Side-chain changes in a minibinder against an ArsR-type domain

The target is an HTH arsR-type domain-containing protein from Candidatus Bipolaricaulota: MTVEMDRASGYTSVVERGVMELAKACSALGNAERVRIISYLLARRGSHCGQIAGALGMSSSAFSYHLRLLEEAGLVKRNRNGRLHCLSLTPALEDLLSVGVRRTLAKEGTRWTRKSNAR

The starting design is a minibinder of 63 residues: MTKEERLEELKQRADIYFALYMKAMSEIAESGDTDPIEALIPLFKIIGEPLREMEKLIKEIEQ

This is the structural model for those sequences.
């Protein structure tokens, strides 16, 4: 019985892990503000948290909330470089979005990387 | 309908939605004129519901 559950659990665990990761990713990307964060990062890799929050017109608390959801979904990773926290996109995001869509979102993201969204 | 039959049905629906999602993504990339953020939001929501249902069923089977 335990051996059968281990094999079924192993197979189910692989399927469940894939479904769970996709469900988290879809949940994280079902919000326009979070997709804008992704678009910004596609346009300018390695940006700091303050840059993104300011460019998108988000309060610090709103940005932190959205960033946490993106991190929990495995779509964004925080890298500490001295005193600054740089954000990067993960392979999971690149697997979820086609190259063409990533390019289109990067183009959209340039609206914010030049601080054109300040007003 | 058994849990296994329902899971297979949900998986088949998710596969269909994912195929439509990939096609829609290609069309968004080719358009250039479409608002890509507004186009993507409904797709993620449509795919997410069957995935969450499958997640619940998988957890029930494992318990």
């Amino acid at each position: 019985m335990t051996v059968e559950m281990d094999r079924a659990s192993g197979y189910t665990s692989v399927v469940e892990r894939g479904v769970m990761e996709l469900a988290k990713a879809c949940s994280a990307l079902g919000n326009a503000e979070r997709v804008r964060i992704i678009s910004y990062l596609l346009a300018r890799r390695g940006s700091h948290c303050g840059q993104i929050a300011g460019a998108l017109g988000m309060s610090s608390s709103a940005f932190s909330y959205h960033l946490r959801l993106l991190e929990e979904a495995g779509l964004v990773k925080r890298n500490r470089n001295g005193r600054l926290h740089c954000l990067s996109l993960t392979p999971a995001l690149e697997d979820l979005l086609s190259v063409g869509v990533r390019r289109t979102l990067a183009k959209e993201g340039t609206r914010w990387t030049r601080k054109s969204n300040a007003r | 309908m058994t849990k296994e039959e329902r899971l297979e049905e949900l998986k088949q629906r998710a596969d269909i939605y994912f195929a439509l999602y990939m096609k829609a993504m290609s069309e968004i990339a080719e358009s250039g004129d479409t608002d890509p953020i507004e186009a993507l939001i409904p797709l993620f929501k449509i795919i997410g519901e069957p995935l969450r249902e499958m997640e619940k069923l998988i957890k029930e089977i494992e318990q």

The site is mostly helical. One stretch of the target, from Val15 to Ser39, offers Val19, Met20, Leu22, Ala23, Cys26, Leu29, Gly30 and Val35. Another, from Asp95 to Trp112, offers Leu96, Leu97, Val101, Leu105 and Glu108. The binder meets them with two helices joined by a loop.

All structures and outcomes here are computed predictions, plausible but never checked by measurement. Each variant makes one change to the binder and is compared with the template, the best design up to that point.

1. Q: Leu51, in the binder's second helix, rests against the target's Leu22 and Ala23. What is your best estimate: does Leu51 to Ile strengthen, weaken or preserve binding? A: It weakens binding, by this prediction, and the template stays. No reliable bound arrangement emerges. Isoleucine is just as greasy as leucine but branches nearer the backbone, so shape probably matters here.

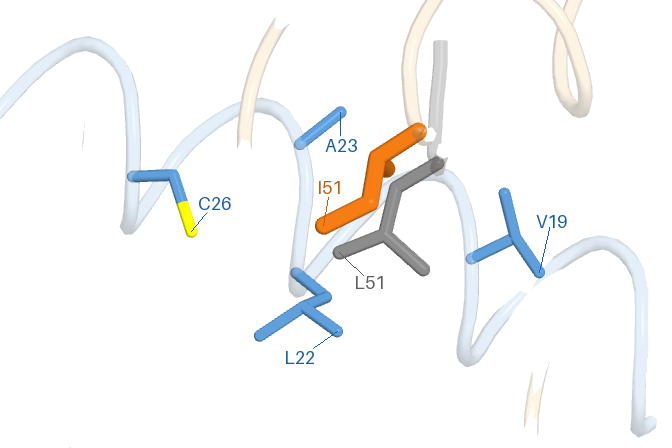
Leu51 to Ile near the target's Val19, Leu22, Ala23 and Cys26, with the old side chain gray, the new one orange and target residues blue. Dashes in these pictures mark polar contacts in a single prediction; the text goes by what most predictions agree on, which may be fewer bonds.

2. Q: Leu40, early in the same helix, lies on the target's Val101 and Leu105. What consequence does Leu40 to Lys have? A: Predicted binding becomes much weaker, and the change is dropped. The binder can no longer be placed with confidence. A likely cause is the cost of burying a charge between nonpolar side chains.

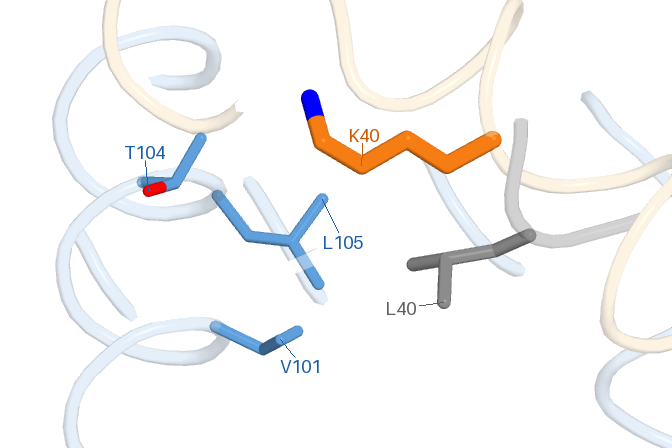
Leu40 to Lys, laid onto the template's pose, with the target's Val101, Thr104 and Leu105.

3. Q: We need a binder at least as good as the template. Does Leu51 to Glu, at the contact with the target's Leu22 and Ala23, clear that bar? A: No, it is predicted to fall short. The glutamate only grazes Ala23, and the binder shifts, bringing its Phe44 against the target's Val35. A carboxylate seems a poor substitute for leucine on this nonpolar patch.

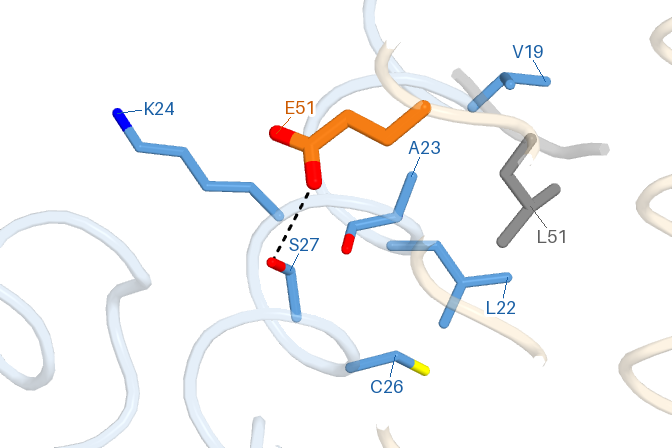
Leu51 to Glu among target residues including Leu22, Ala23, Lys24 and Cys26.

4. Q: Phe44, in the second helix, touches the target's Cys26, Leu29 and Leu96. Does Phe44 to Asn retain, exceed or fall short of the template's binding? A: It falls far short in the prediction, leaving no dependable picture of the complex. A small polar amide probably cannot fill the hydrophobic space where the two stretches of the target meet.

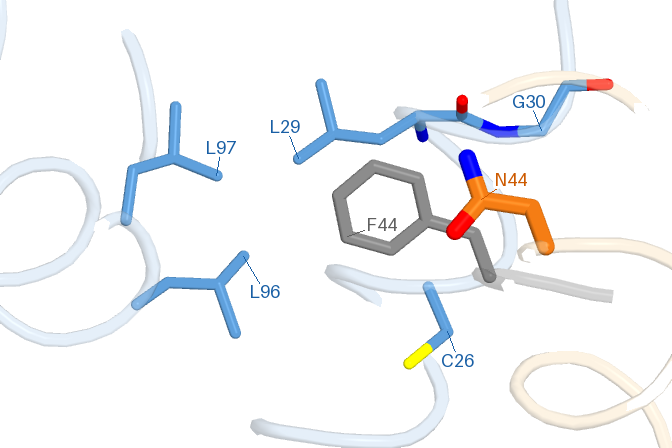
Phe44 to Asn, laid onto the template's pose, with the target's Cys26, Leu29, Leu96 and Leu97.

5. Q: Ile41, also in the second helix, covers the target's Gly30, Asn31, Ala32 and Val35. Would you expect Ile41 to Leu to strengthen, weaken or preserve binding? A: It roughly preserves binding, by this estimate, so the template keeps isoleucine. Leucine loses Val35 but holds the other contacts. This surface apparently accepts either branching pattern.

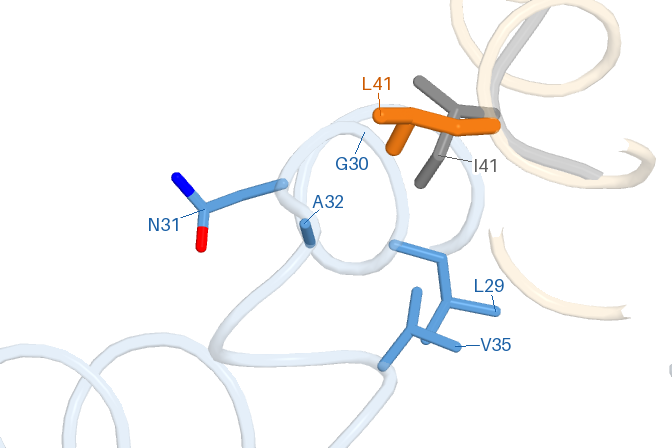
Ile41 to Leu beside the target's Gly30, Asn31, Ala32 and Val35.

6. Q: Return to Leu51 and its target partners, Leu22 and Ala23. What does Leu51 to Ala do to binding? A: Computed binding becomes weaker, and leucine stays. Alanine reaches only Ala23, and the binder's Glu62 no longer sits near the like-charged target Glu16. With isoleucine and glutamate also faring worse, the position seems to need leucine's reach, shape and nonpolar character together.

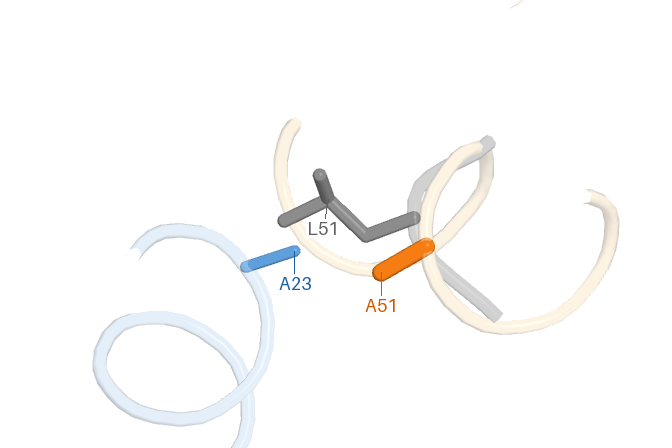
Leu51 to Ala beside the target's Ala23, with the old binder laid onto the new pose.

7. Q: The ring of Phe44 meets the target's Cys26, Leu29 and Leu96. Is the Phe44 to Leu variant at least as good as the template? A: Yes, it is predicted to surpass it, and it becomes the template. Of those partners, leucine keeps only Leu29. The binder shifts: its Leu40 trades the target's Leu105 for Leu97, and its Ala29 leaves the target's Val101. The contacts alone do not explain the gain. Perhaps a smaller side chain lets the helix settle better, provided it stays hydrophobic, as asparagine does not.

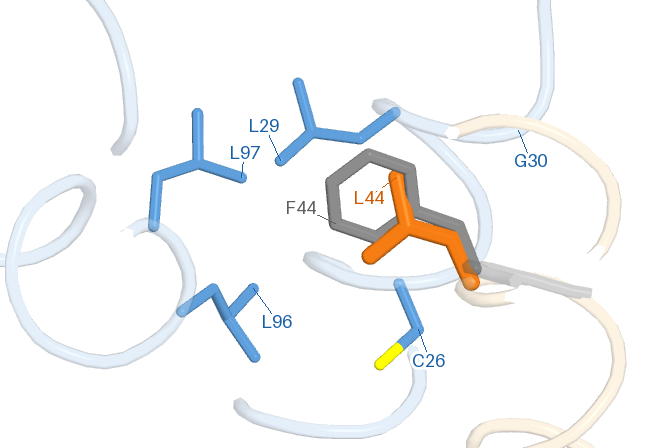
Phe44 to Leu with the target's Cys26, Leu29, Gly30, Leu96 and Leu97.

8. Q: Pro36 starts the second helix, against the target's Thr104, Leu105 and Glu108. Does Pro36 to Glu retain, exceed or fall short of the template's binding? A: It falls far short, as modelled, and is discarded. The glutamate finds no lasting partner, and the binder's Ile37 moves from the target's Ala32 and Val35 to Thr104 and Leu105. Repulsion from Glu108 may contribute, as may the loss of proline's rigid, nonpolar ring.

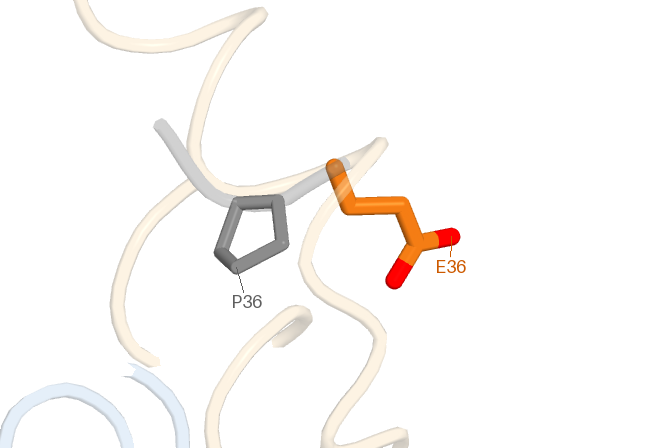
Pro36 to Glu, with the old binder laid onto the new pose and no target residue near enough to draw.

9. Q: Ile41 sits over the target's Gly30, Asn31, Ala32 and Val35. Does Ile41 to Arg strengthen, weaken or preserve binding? A: It weakens binding greatly, by this estimate, and no convincing complex forms. Since leucine is tolerated, the likely trouble is arginine's length and charge on a close-fitting surface near the target's Arg36.

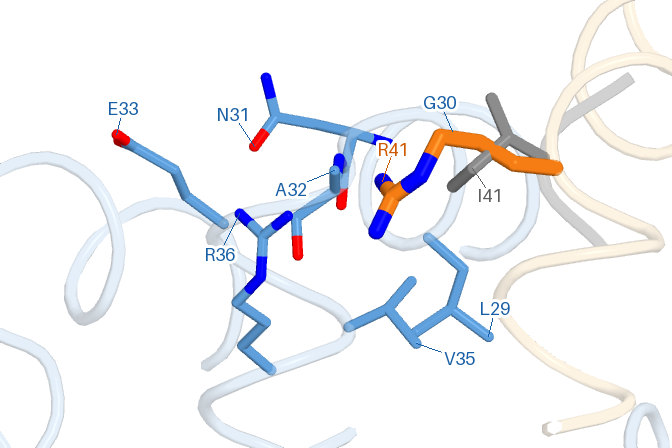
Ile41 to Arg, laid onto the template's pose, with target residues including Gly30, Ala32, Val35 and Arg36.

10. Q: Glu62, at the end of the second helix, has no persistent contact with the target in this template. What consequence does Glu62 to Tyr have? A: Essentially none; predicted binding is about the same, and the template stands. Tyrosine reaches the target's Thr12, while the binder's Ile37 loses the target's Glu108. A contact so far toward the edge may be worth little.

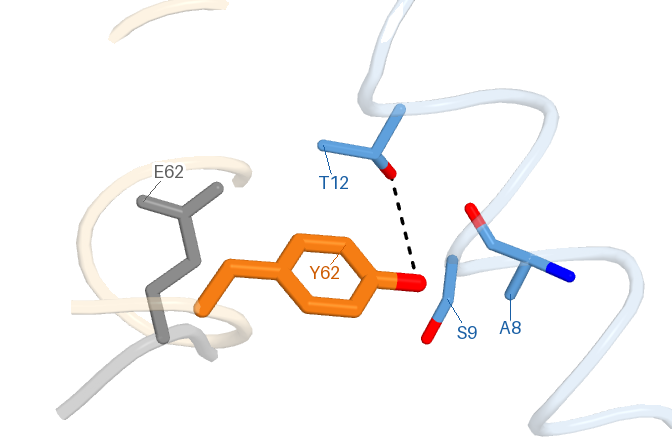
Glu62 to Tyr with the target's Ala8, Ser9 and Thr12, the old binder laid onto the new pose.

11. Q: Consider Pro36 again, against the target's Thr104, Leu105 and Glu108. Does Pro36 to Asp meet the standard of the template? A: No, it is predicted to fall far below it, and the binder's placement becomes uncertain. Both acids fare badly, so shortening the side chain is no remedy. These variants cannot separate the cost of adding a charge from that of removing proline.

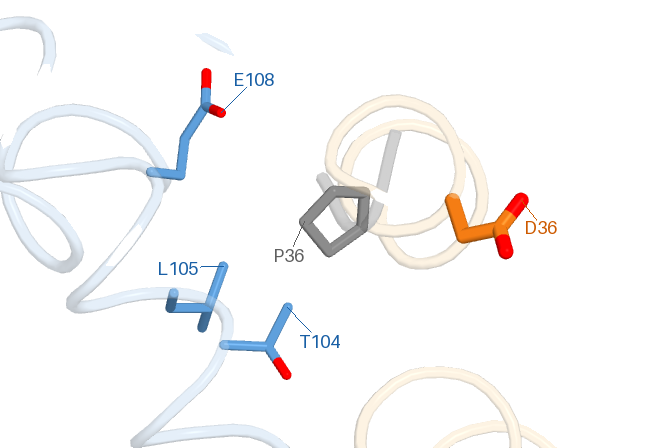
Pro36 to Asp with the target's Thr104, Leu105 and Glu108.

12. Q: Glu55, late in the second helix, leans on the target's Met20. Does Glu55 to His retain, exceed or fall short of the template's binding? A: It approximately retains it, by this prediction, and is not carried forward. Histidine still touches Met20. The binder's Asp15 gains the target's Tyr11, and its Ala29 regains the target's Val101. The Met20 contact apparently does not require a negative charge.

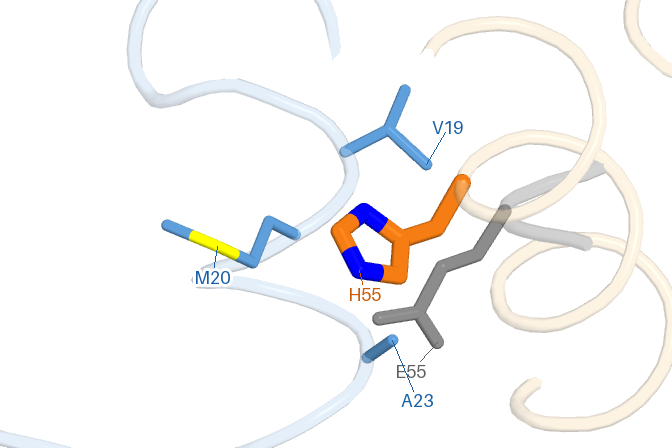
Glu55 to His with the target's Val19, Met20 and Ala23.

13. Q: Next door, Met54 contacts the target's Val19. By your estimate, does Met54 to Tyr strengthen, weaken or preserve binding? A: It weakens predicted binding sharply, so methionine stays. No trustworthy bound arrangement is found. A flexible methionine can bend around a valine, whereas a rigid ring may crowd it.

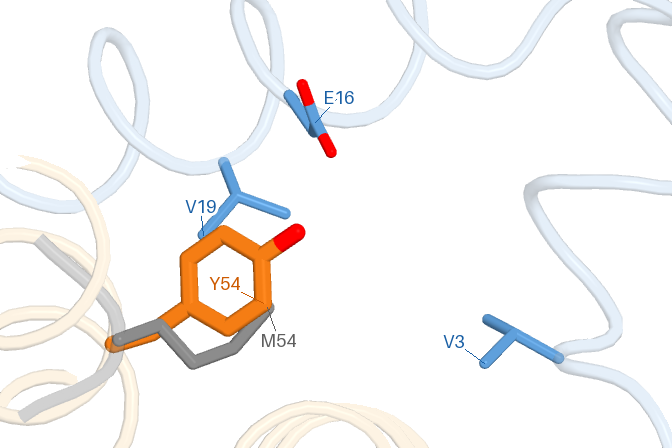
Met54 to Tyr with the target's Val3, Glu16 and Val19.

14. Q: Ile47, midway along the second helix, touches the target's Cys26. What follows from Ile47 to Met? A: Computed binding becomes stronger, and this variant is the new template. Methionine keeps Cys26. The binder's Leu44 now reaches Cys26 too, its Lys45 meets the target's Gly30, and its Ala29 meets the target's Val101. An unbranched, flexible side chain plausibly lets its neighbours sit closer.

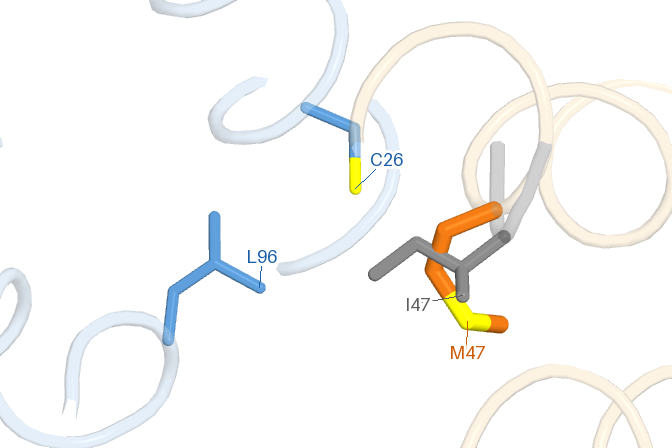
Ile47 to Met with the target's Cys26 and Leu96.

15. Q: In this template, Glu62 lies near the target's Glu16, which carries the same charge. Does Glu62 to Arg at least equal the template? A: Yes, it is predicted to roughly match it, without replacing it. Arginine lies against Glu16, while the binder's Lys11 and Ile37 lose the target's Tyr11 and Glu108, respectively. Reversing the charge sounds attractive, but the repulsion probably costs little at a helix end open to water.

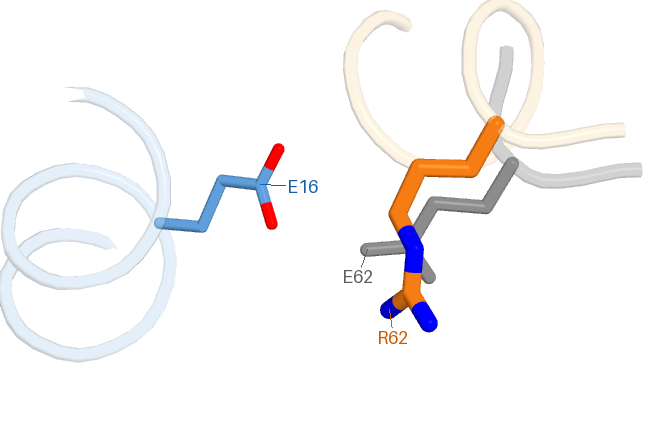
Glu62 to Arg beside the target's Glu16.

16. Q: Leu7, early in the binder's first helix, rests on the target's Tyr11. Does Leu7 to Gln retain, exceed or fall short of the template's binding? A: It falls far short in the prediction, and leucine is kept. Glutamine makes no lasting contact. The binder's Lys11, Met25 and Pro36 lose the target's Tyr11, Ser98 and Leu105, respectively, though its Phe18 gains the target's Leu22. Such scattered effects suggest that leucine helps position the first helix, although the contacts do not fully explain so large a loss.

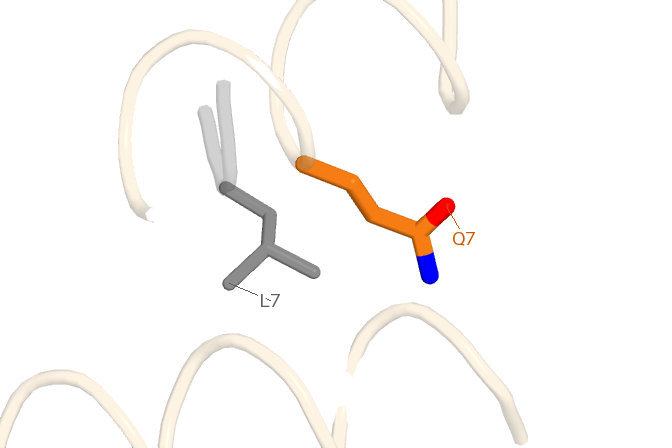
Leu7 to Gln, with the old binder laid onto the new pose and no target residue within drawing range.

17. Q: Tyr21, in the first helix, lies against the target's Leu96 and hydrogen-bonds to its backbone. Does Tyr21 to Phe strengthen, weaken or preserve binding? A: It strengthens binding, by this estimate, and becomes the template. The ring still touches Leu96, but the hydrogen bond is gone, as is the contact of the binder's Ala29 with the target's Val101. No new contact explains the gain. Possibly the hydroxyl costs more to pull from water than its bond repays.

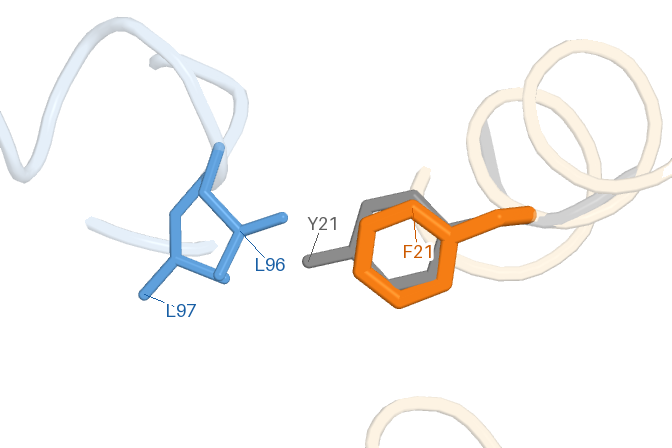
Tyr21 to Phe with the target's Leu96 and Leu97.

18. Q: Glu55 still leans on the target's Met20. What consequence does Glu55 to Tyr have? A: Predicted binding becomes weaker, and the template is unchanged. Tyrosine keeps Met20, but the first helix's contacts rearrange. The binder's Phe18 gains the target's Leu22 and Leu96, and its Met22 gains Leu96. Its Phe21, Met25 and Ala29 lose the target's Leu96, Val101 and Gly100, respectively. Because histidine is tolerated, tyrosine's greater bulk is a plausible cause.

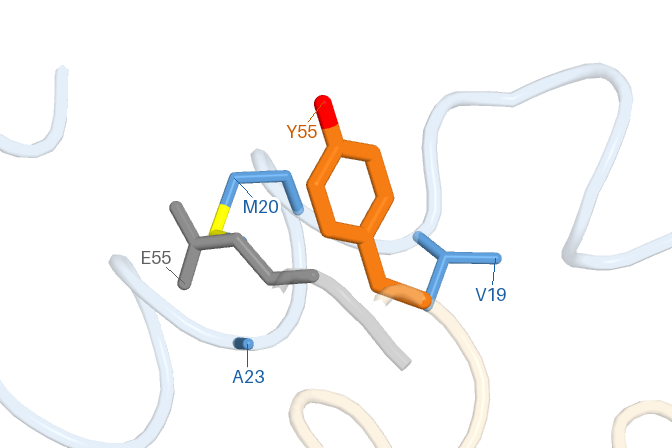
Glu55 to Tyr with the target's Val19, Met20 and Ala23.

The best design overall carries Phe44 to Leu, Ile47 to Met and Tyr21 to Phe. It is predicted to bind far better than the starting design, with a confidently modelled interface. Its sequence is: MTKEERLEELKQRADIYFALFMKAMSEIAESGDTDPIEALIPLLKIMGEPLREMEKLIKEIEQ

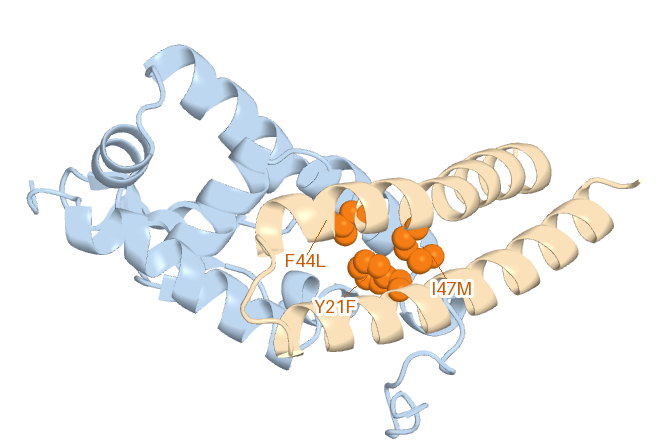
The whole final complex, with the target pale blue, the binder pale orange and side chains that differ from the start as orange spheres.

What does this target want from a binder? The predictions favor a well-fitted nonpolar stripe along the second helix. That means Pro36 by the target's Thr104 and Glu108, Leu40 on its Leu97 and Val101, and isoleucine or leucine at position 41 over its Gly30 to Ala32. The stripe continues with the binder's Leu44 and Met47 around the target's Cys26, Leu51 on its Leu22 and Ala23, and Met54 on its Val19. On the binder's first helix, they favor keeping Leu7 and placing phenylalanine at position 21, against the target's Leu96.

The predictions disfavor acids at binder positions 36 and 51, the positive charges tried at 40 and 41, and polar amides at 7 and 44. They also disfavor isoleucine or alanine at 51 and tyrosine at 54 or 55. Histidine at 55 and tyrosine or arginine at 62 make little difference. The predicted gains all come from modest reshaping of side chains that already touch the target.